The surface this antibody Fv covers on its target, a DUF2170 family protein from Enterobacterales, is mostly helical, with short stretches of loop at its edges. Leucines and phenylalanines lie there beside polar and acidic side chains.

Target sequence: MAWTVETLSAALLQSATLDVNIQREADALILTLDDYGDLQLNVLLTSRQIIIETYICPLNEIKHQDAFNAFLLRNQKLLPLSSVGISPVGGEEYYVAFGALSLNSSIDDILLEITTLAENALDLAELTDDVTQ

Starting Fv: VH: QVQLVQSGAEVKKPGASVKVSCKASGYTFIHSYIHWVRQAPGQGLEWMGYIKPKDGETSYHQNFKDRVTMTRDTSISTAYMELSRLRSDDTAVYYCARSGTRKLTGGLLPIWGQGTTVTVSS VL: DIVMSQSPSSLSASVGDRVTITCKSSQSLIEELATNDRLAWYQQKPGKSPKLLIYWVTLQISGVPDRFSGSGSGTDFTLTISSLQPEDFATYYCQQYLSGITFGQGTKLEIK

Modelled complex:
């Protein structure tokens, strides 16, 4: 049974384990996670998958991007259930952390992905803060 | 600005204790760990342990665990290291340093206090 | 404890020289699923606190000049200064952060 914006939003709000605020768009949800410093996640429902993603920082904040990008590509398996990529936002490139799930994934798997991605995003944010200090 | 400012120099006799303070500013004190590292004159760096300011949990290097106590006061963003039963070879500069708490940042020490000289002489 | 051994203990060099400092660990610093080691390099000038230069073997902290580079894997690591500058005369420490924290004994870099 494939998720829709409506059914997924309802299931997420019903969860006892996630304190979340949801904005609904046509094919997306914007989640604000109170327990993660109001971290925002974008949930995109596509024809084959659910993409859950969050933006970390602009690339231009990193002085030695080639070395940093190679490190992320080699070591992103340290971040369970998440991948790291680069996406454009308003004419700038950003590091993005994301996960991809089947449209038929259980609510428990989706909740695990959301909370795990949130933890990984905080880890990446802490790393980028340390290297830009 | 992110800073760790330590208490002033101490002169102690063998058998006494010393308590060094480390006041943090410019960041949220409970979102990091505070490590203590010492350096005897002309010698290298020796890690002593850390404290988690959020809950007060500590981890001590085995060489110090019988003599060191690390505490904190979150109301004034200050960590403390107390070393008891001092010996002359405890003469050193004692540093506090801040690390992250997570997989990518834990154990890295980007921010250091200015150091506190402790002299133990009879 | 993971023992960190640096060589040389001291080194004399001239401005413009290429300098290498090595660090060996008593066991692999690779964490499960990682491909980079938990190894950092610090610079310390007399009377000053240590300054983090490099982490995860190769990543430079912002503000560290490009002439500083790190390399190595497993148990063998190298800090390289490609063209020595007057401000680079200091003591350098490697550090493991896989299991607790251990520093190498230091390498003092002096002007010739």
């Amino acid at each position: 049974m494939a998720w829709t914006v409506e059914t997924l939003s309802a299931a997420l709000l019903q969860s006892a384990t996630l304190d979340v605020n949801i904005q609904r768009e046509a094919d997306a949800l914007i989640l604000t996670l109170d327990d993660y410093g109001d971290l925002q996640l974008n949930v995109l429902l596509t024809s084959r998958q659910i993409i859950i993603e969050t933006y970390i920082c602009p690339l231009n904040e990193i002085k030695h991007q080639d070395a940093f990008n190679a490190f992320l590509l080699r070591n992103q398996k340290l971040l369970p259930l998440s991948s790291v990529g680069i996406s454009p936002v308003g004419g700038e490139e950003y590091y993005v952390a994301f996960g991809a799930l089947s449209l038929n994934s259980s609510i428990d798997d989706i909740l695990l992905e959301i909370t795990t991605l949130a933890e990984n995003a905080l880890d990446l944010a802490e790393l980028t803060d340390d290297v830009t200090q | 600005q992110v800073q760790l400012v330590q208490s002033g120099a101490e002169v102690k006799k063998p058998g006494a204790s010393v308590k060094v303070s480390c006041k943090a500013s410019g960041y949220t004190f409970i979102h990091s760990y505070i490590h203590w590292v010492r350096q005897a004159p002309g010698q290298g760096l020796e890690w002593m342990g850390y404290i988690k300011p959020k809950d007060g949990e500590t981890s001590y290097h085995q060489n110090f665990k019988d003599r060191v106590t690390m505490t904190r006061d979150t109301s004034i963003s200050t960590a403390y290291m107390e070393l008891s039963r001092l010996r002359s070879d405890d003469t050193a500069v004692y540093y506090c340093a801040r690390s992250g708490t997570r997989k990518l940042t834990g154990g890295l020490l980007p921010i250091w206090g200015q150091g506190t000289t402790v002299t133990v002489s009879s | 404890d993971i023992v960190m051994s640096q060589s040389p203990s001291s080194l004399s060099a001239s401005v413009g020289d290429r300098v290498t400092i090595t660090c060996k660990s008593s066991q692999s610093l690779i964490e499960e699923l990682a491909t980079n080691d938990r190894l950092a390099w610090y610079q310390q000038k007399p009377g000053k606190s240590p300054k983090l230069l490099i982490y995860w073997v190769t990543l430079q902290i912002s503000g560290v000049p490009d002439r500083f580079s790190g390399s190595g894997s497993g148990t063998d690591f190298t800090l390289t200064i490609s063209s020595l500058q007057p401000e680079d005369f200091a003591t350098y420490y490697c550090q493991q952060y896989l299991s607790g924290i251990t520093f190498g004994q230091g390498t003092k870099l002096e002007i010739k």

Nothing here is measured: all structures and effects on binding are computed. Residues are numbered sequentially along each chain, not by an antibody scheme. Each mutant is built on and compared with the baseline, the best design so far.

Heavy-chain Arg98Glu with Leu104Val is a large predicted loss for binding. In CDR-H3, Arg98 forms a salt bridge with target Asp130, while Leu104 packs against target Leu79, Asp123, Leu124 and Leu127. Glutamate breaks the bridge, and the shorter valine no longer reaches Leu79 or Leu124. Heavy-chain Arg102 also loses its salt bridges. Charge repulsion and poorer hydrophobic filling may both contribute.

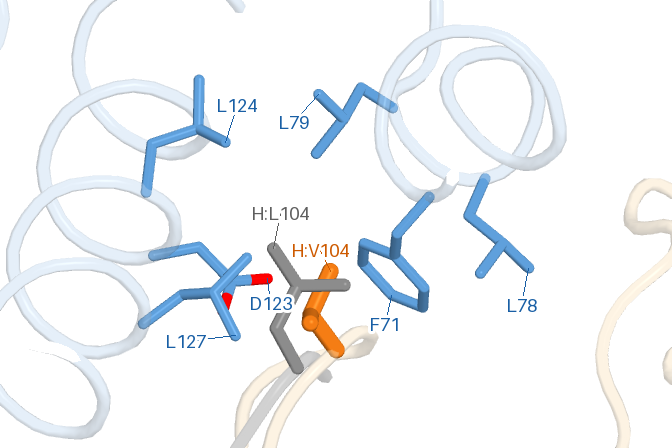
Heavy-chain Leu104Val is shown with the old side chain gray, the new one orange, and target residues including Leu79, Asp123, Leu124 and Leu127 blue. In every panel, a dashed line is a polar contact in that particular model; only those that persist from model to model count as bonds in the text.

Predicted affinity for heavy-chain Thr105Tyr with light-chain Leu33Ser is compromised. In CDR-H3, tyrosine trades threonine's hydrogen bond to target Glu126 for one to Asp130, while the CDR-L1 serine rests against target Lys77. Heavy-chain Arg102 loses its bridge to Glu126, and light-chain Asn36 loses contacts with target Phe71 and Asn75. The bulky ring may unsettle the interface, though neither change is tested alone.

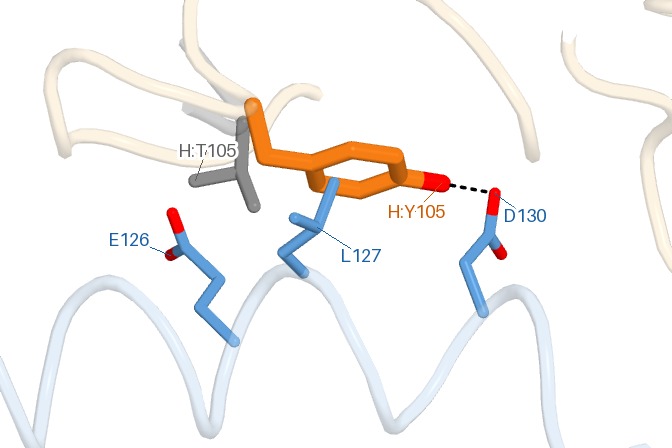
Heavy-chain Thr105Tyr is shown beside target Glu126, Leu127 and Asp130.

With light-chain Thr35His and Asn36Trp in place, the binder is predicted to underperform the baseline. Both original CDR-L1 residues hydrogen-bond to target Asn75, and Thr35 also bonds to the backbone of target Arg74. Histidine only grazes target Lys77, and tryptophan lies against Arg74 and Asn75 without bonding. Bulk appears a poor substitute for this polar network.

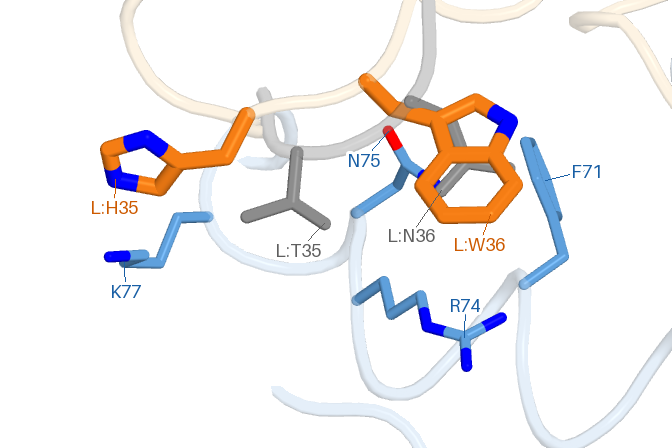
Light-chain Thr35His and Asn36Trp appear with target Phe71, Arg74, Asn75 and Lys77.

Heavy-chain Arg102Gly with Pro110Asn is a large predicted gain for binding, and both CDR-H3 changes enter the baseline. Glycine gives up arginine's salt bridges to target Glu119 and Glu126. Asparagine hydrogen-bonds to target Glu126 and Asp130, where proline only brushed Asp130. Heavy-chain Arg98 now pairs with Glu126, and heavy-chain His31 settles against target Tyr36 and Leu122. Removing a long side chain may let its neighbours sit better, but this mutant cannot divide the credit.

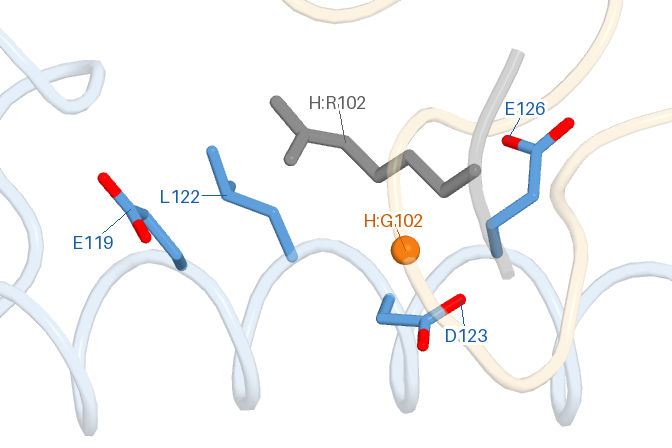
Heavy-chain Arg102Gly is shown with target Glu119, Leu122, Asp123 and Glu126.

Modelled affinity for heavy-chain Lys103Pro with light-chain Thr58Phe is improved, and both are carried forward. The CDR-H3 proline loses lysine's backbone hydrogen bond to target Asp123 but extends its packing from target Leu78 to Leu79. In CDR-L2, phenylalanine reaches target Phe71, where threonine had no lasting contact. A stiffer loop or added nonpolar contact could explain the gain.

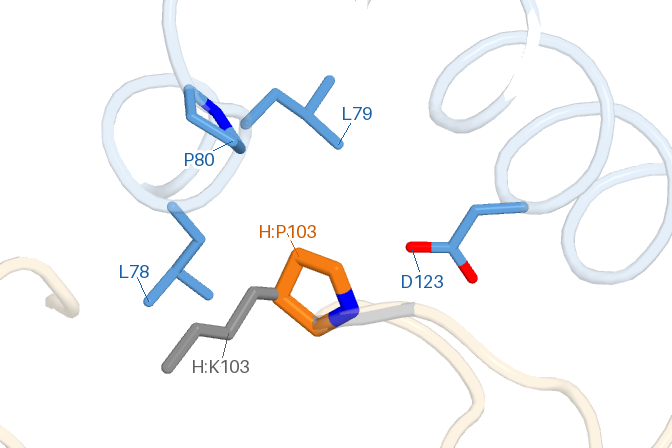
Heavy-chain Lys103Pro appears beside target Leu78, Leu79, Pro80 and Asp123.

With light-chain Ile101Val in place, the binder is expected to match the baseline, which stays unchanged. Neither side chain makes steady contact with the target from this CDR-L3 position, so trimming a carbon plausibly matters little.

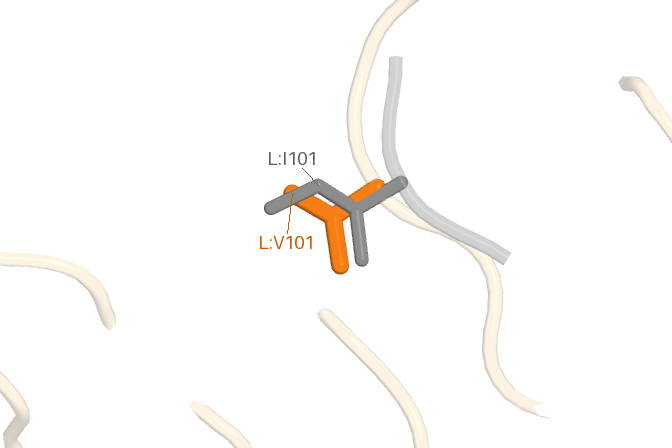
Light-chain Ile101Val is shown with no target residue close enough to draw.

Light-chain Leu33Tyr is predicted to be binding-neutral and is not kept. Leucine and tyrosine both lean on target Lys77, so the ring finds no new partner. Nearby, light-chain Thr35 loses its hold on target Arg74 at no evident net cost.

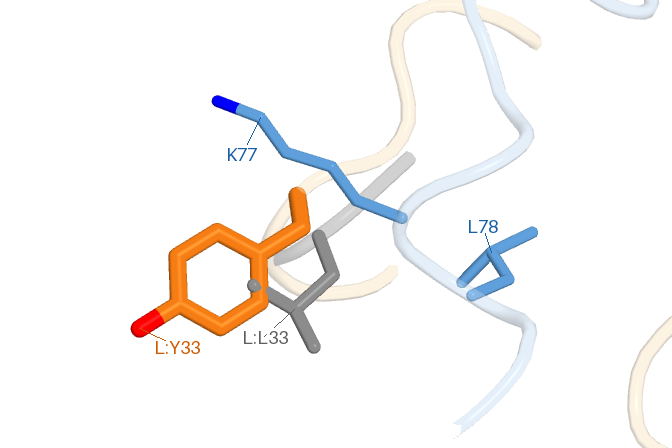
Light-chain Leu33Tyr appears next to target Lys77 and Leu78.

Computed affinity for light-chain Tyr55Trp with Leu59Ile is essentially unaltered, and the baseline stands. At framework position 55, tryptophan covers target Leu127, Asp130 and Val131 as tyrosine does, but lacks the hydrogen bond to the Leu127 backbone. In CDR-L2, isoleucine retains leucine's contact with target Phe71. These conservative swaps seem to preserve enough of the packing.

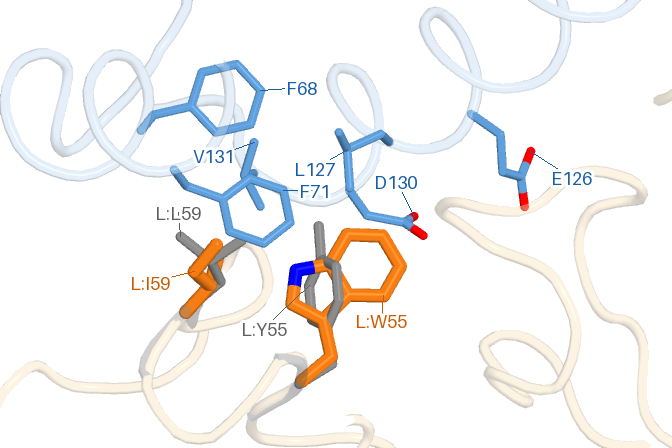
Light-chain Tyr55Trp and Leu59Ile are shown with target residues including Phe71, Leu127, Asp130 and Val131.

With light-chain Trp56Leu and Phe58Met in place, the binder is predicted to fall short of the baseline. In CDR-L2, Trp56 spans target Phe71 and Leu78, whereas leucine reaches only Phe71. Methionine loses phenylalanine's contact with Phe71, and hydrogen bonds from light-chain Thr35 and Tyr55 to the target backbone also disappear. This hydrophobic patch probably needs at least one of the two aromatic side chains.

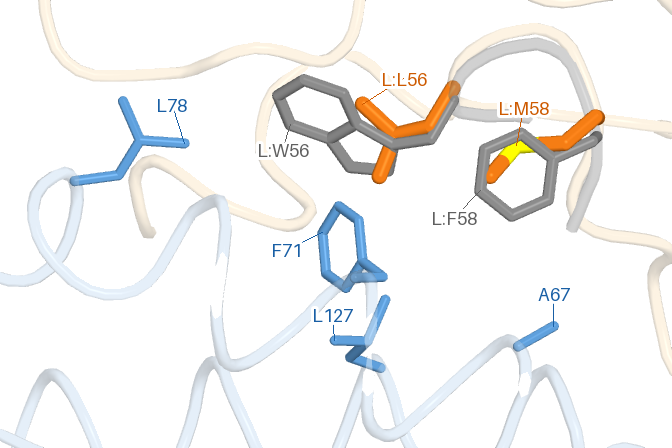
Light-chain Trp56Leu and Phe58Met appear with target Ala67, Phe71, Leu78 and Leu127.

Heavy-chain Asn110Pro is binding-neutral in the prediction, and asparagine stays. Restoring proline removes the hydrogen bonds to target Glu126 and Asp130, leaving packing against Asp130. Since those bonds seem dispensable, the earlier large gain probably owes most to heavy-chain Arg102Gly. Undoing half of a paired change is a useful way to assign credit.

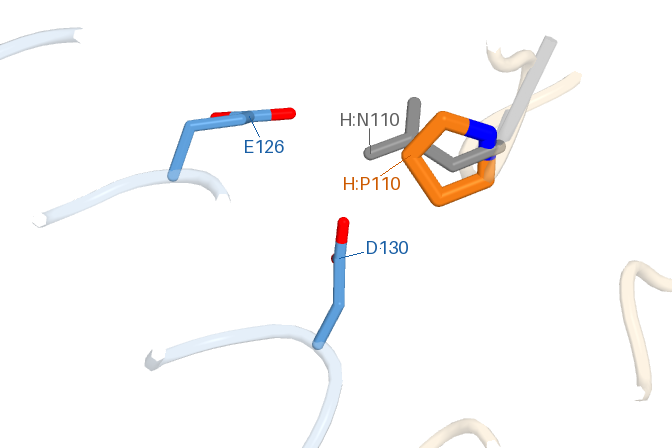
Heavy-chain Asn110Pro is shown beside target Glu126 and Asp130.

Predicted affinity for light-chain Phe58Ser is about the same, so the baseline keeps phenylalanine. Serine loses the contact with target Phe71, while light-chain Thr35 gains a hydrogen bond to target Asn75. The ring appears optional, which points to heavy-chain Lys103Pro for the earlier gain and light-chain Trp56Leu for the earlier loss.

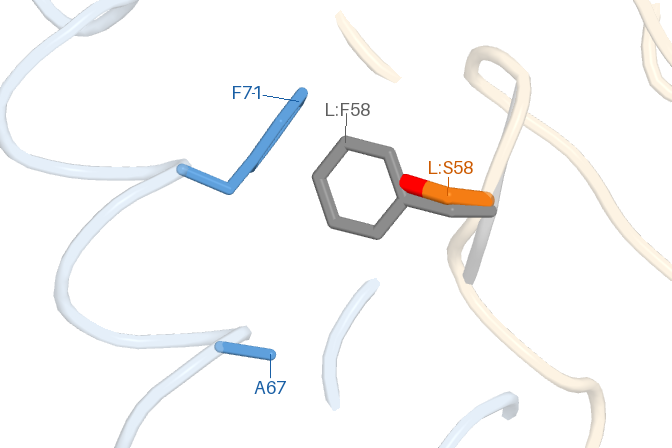
Light-chain Phe58Ser appears with target Ala67 and Phe71.

With heavy-chain Leu108Val in place, the binder is predicted to outperform the baseline, and it becomes the new one. Neither residue makes steady target contact from this CDR-H3 position. Elsewhere, light-chain Tyr55 shifts its hydrogen bond from target Leu127 to Asp130, and the heavy chain sheds some packing on target Leu78 and Leu79. The contacts do not explain the gain, although the beta-branched valine might favor a useful loop shape.

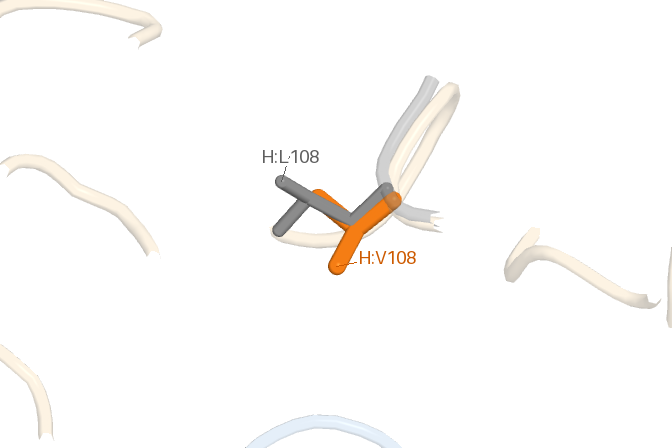
Heavy-chain Leu108Val is shown without target residues, none being near enough to draw.

Light-chain Tyr55Val is computed to be binding-neutral and is not carried forward. Valine only skims target Leu127 and loses both packing and hydrogen bonding with target Asp130. Light-chain Leu59 picks up target Phe68, which may compensate, or the tyrosine may simply contribute little.

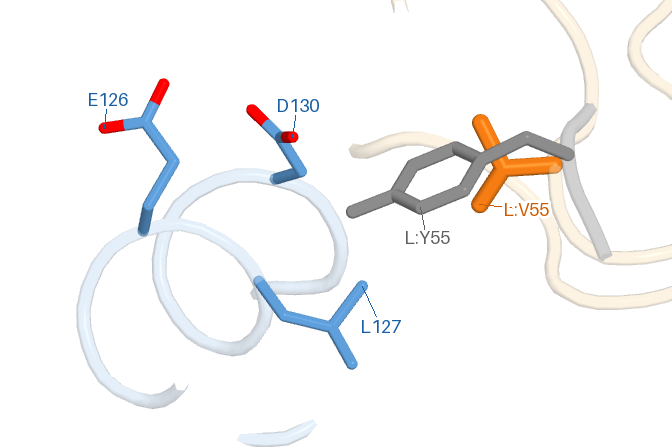
Light-chain Tyr55Val appears beside target Glu126, Leu127, Asp130 and Val131.

Modelled affinity for heavy-chain Thr105Gln with light-chain Ser62His is severely compromised. In this baseline, Thr105 hydrogen-bonds to target Asp123 through both backbone and side chain. Glutamine gives that up and bonds to target Asp130. The CDR-L2 histidine keeps most of serine's bonding to target Asp130 and Thr132 and adds a bond to Gln133. Losing the grip on Asp123 is thus the likelier cause, though it is not isolated.

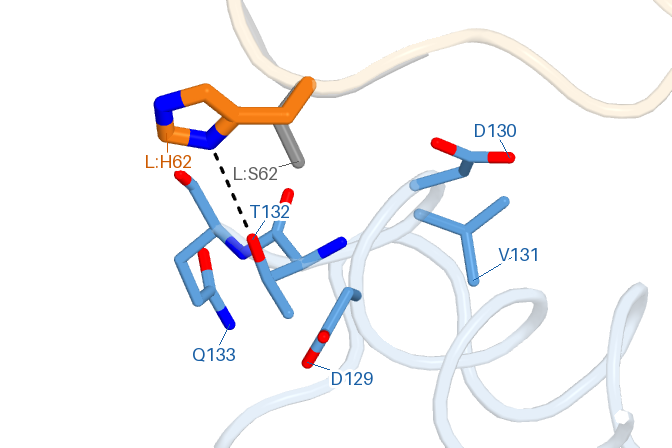
Light-chain Ser62His is shown with target Asp129, Asp130, Val131, Thr132 and Gln133.

With heavy-chain Thr105Leu and light-chain Ala34Trp in place, the binder is predicted to underperform the baseline by a wide margin. Leucine packs against target Asp123, Glu126 and Leu127 without threonine's hydrogen bonds, and heavy-chain Leu104 loses packing on target Asp123 and Leu124. In CDR-L1, tryptophan forfeits alanine's contact with target Leu78 and finds no steady replacement. Either position may be too confined for the larger residue.

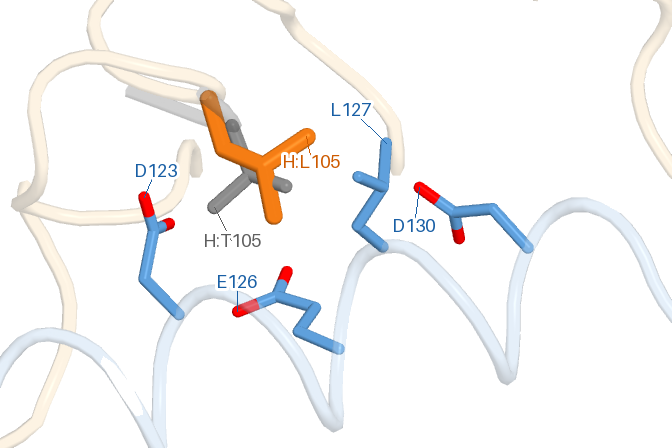
Heavy-chain Thr105Leu appears with target Asp123, Glu126, Leu127 and Asp130.

Light-chain Leu33Phe with Tyr55Leu is expected to be binding-neutral, leaving the baseline as it is. Phenylalanine rests more fully on target Lys77 than leucine does. At position 55, leucine keeps target Leu127 but loses Asp130, while light-chain Leu59 and Gln60 gain contacts with target Phe68 and Lys63, respectively. Both changed positions again seem tolerant.

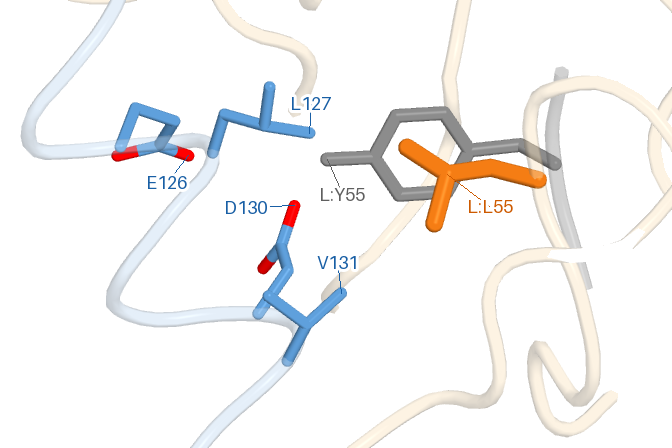
Light-chain Tyr55Leu is shown beside target Glu126, Leu127, Asp130 and Val131.

The best design overall carries heavy-chain Arg102Gly, Lys103Pro, Leu108Val and Pro110Asn, plus light-chain Thr58Phe. It is predicted to bind far better than the start, with a confidently modelled interface.

Final Fv: VH: QVQLVQSGAEVKKPGASVKVSCKASGYTFIHSYIHWVRQAPGQGLEWMGYIKPKDGETSYHQNFKDRVTMTRDTSISTAYMELSRLRSDDTAVYYCARSGTGPLTGGVLNIWGQGTTVTVSS VL: DIVMSQSPSSLSASVGDRVTITCKSSQSLIEELATNDRLAWYQQKPGKSPKLLIYWVFLQISGVPDRFSGSGSGTDFTLTISSLQPEDFATYYCQQYLSGITFGQGTKLEIK

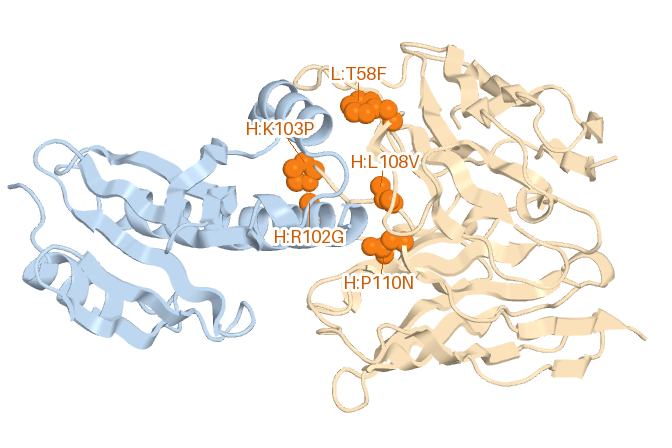
The whole final complex shows the target in pale blue and the binder in pale orange, with side chains that differ from the start as orange spheres.

Against this target, the predictions favor a CDR-H3 fitted closely to the helix bearing target Asp123, Glu126 and Leu127. On the heavy chain, that means a positive Arg98 for the acidic surface, a hydrophobic Leu104 long enough to reach the target's leucines, and a small, hydrogen-bonding Thr105, supported by Gly102, Pro103 and Val108. On the light chain, they favor a small Ala34, polar Thr35 and Asn36 at target Asn75, and a broad aromatic Trp56 across target Phe71 and Leu78. Light-chain positions 33, 55 and 58 and heavy-chain position 110 appear more forgiving.

Several of these preferences rest on paired changes and remain inferences. Within that limit, the predictions argue against an acid at heavy-chain 98, a long arginine at 102, a shortened side chain at 104 or a larger one at 105, and against crowding light-chain 34 to 36 or removing the ring at light-chain 56.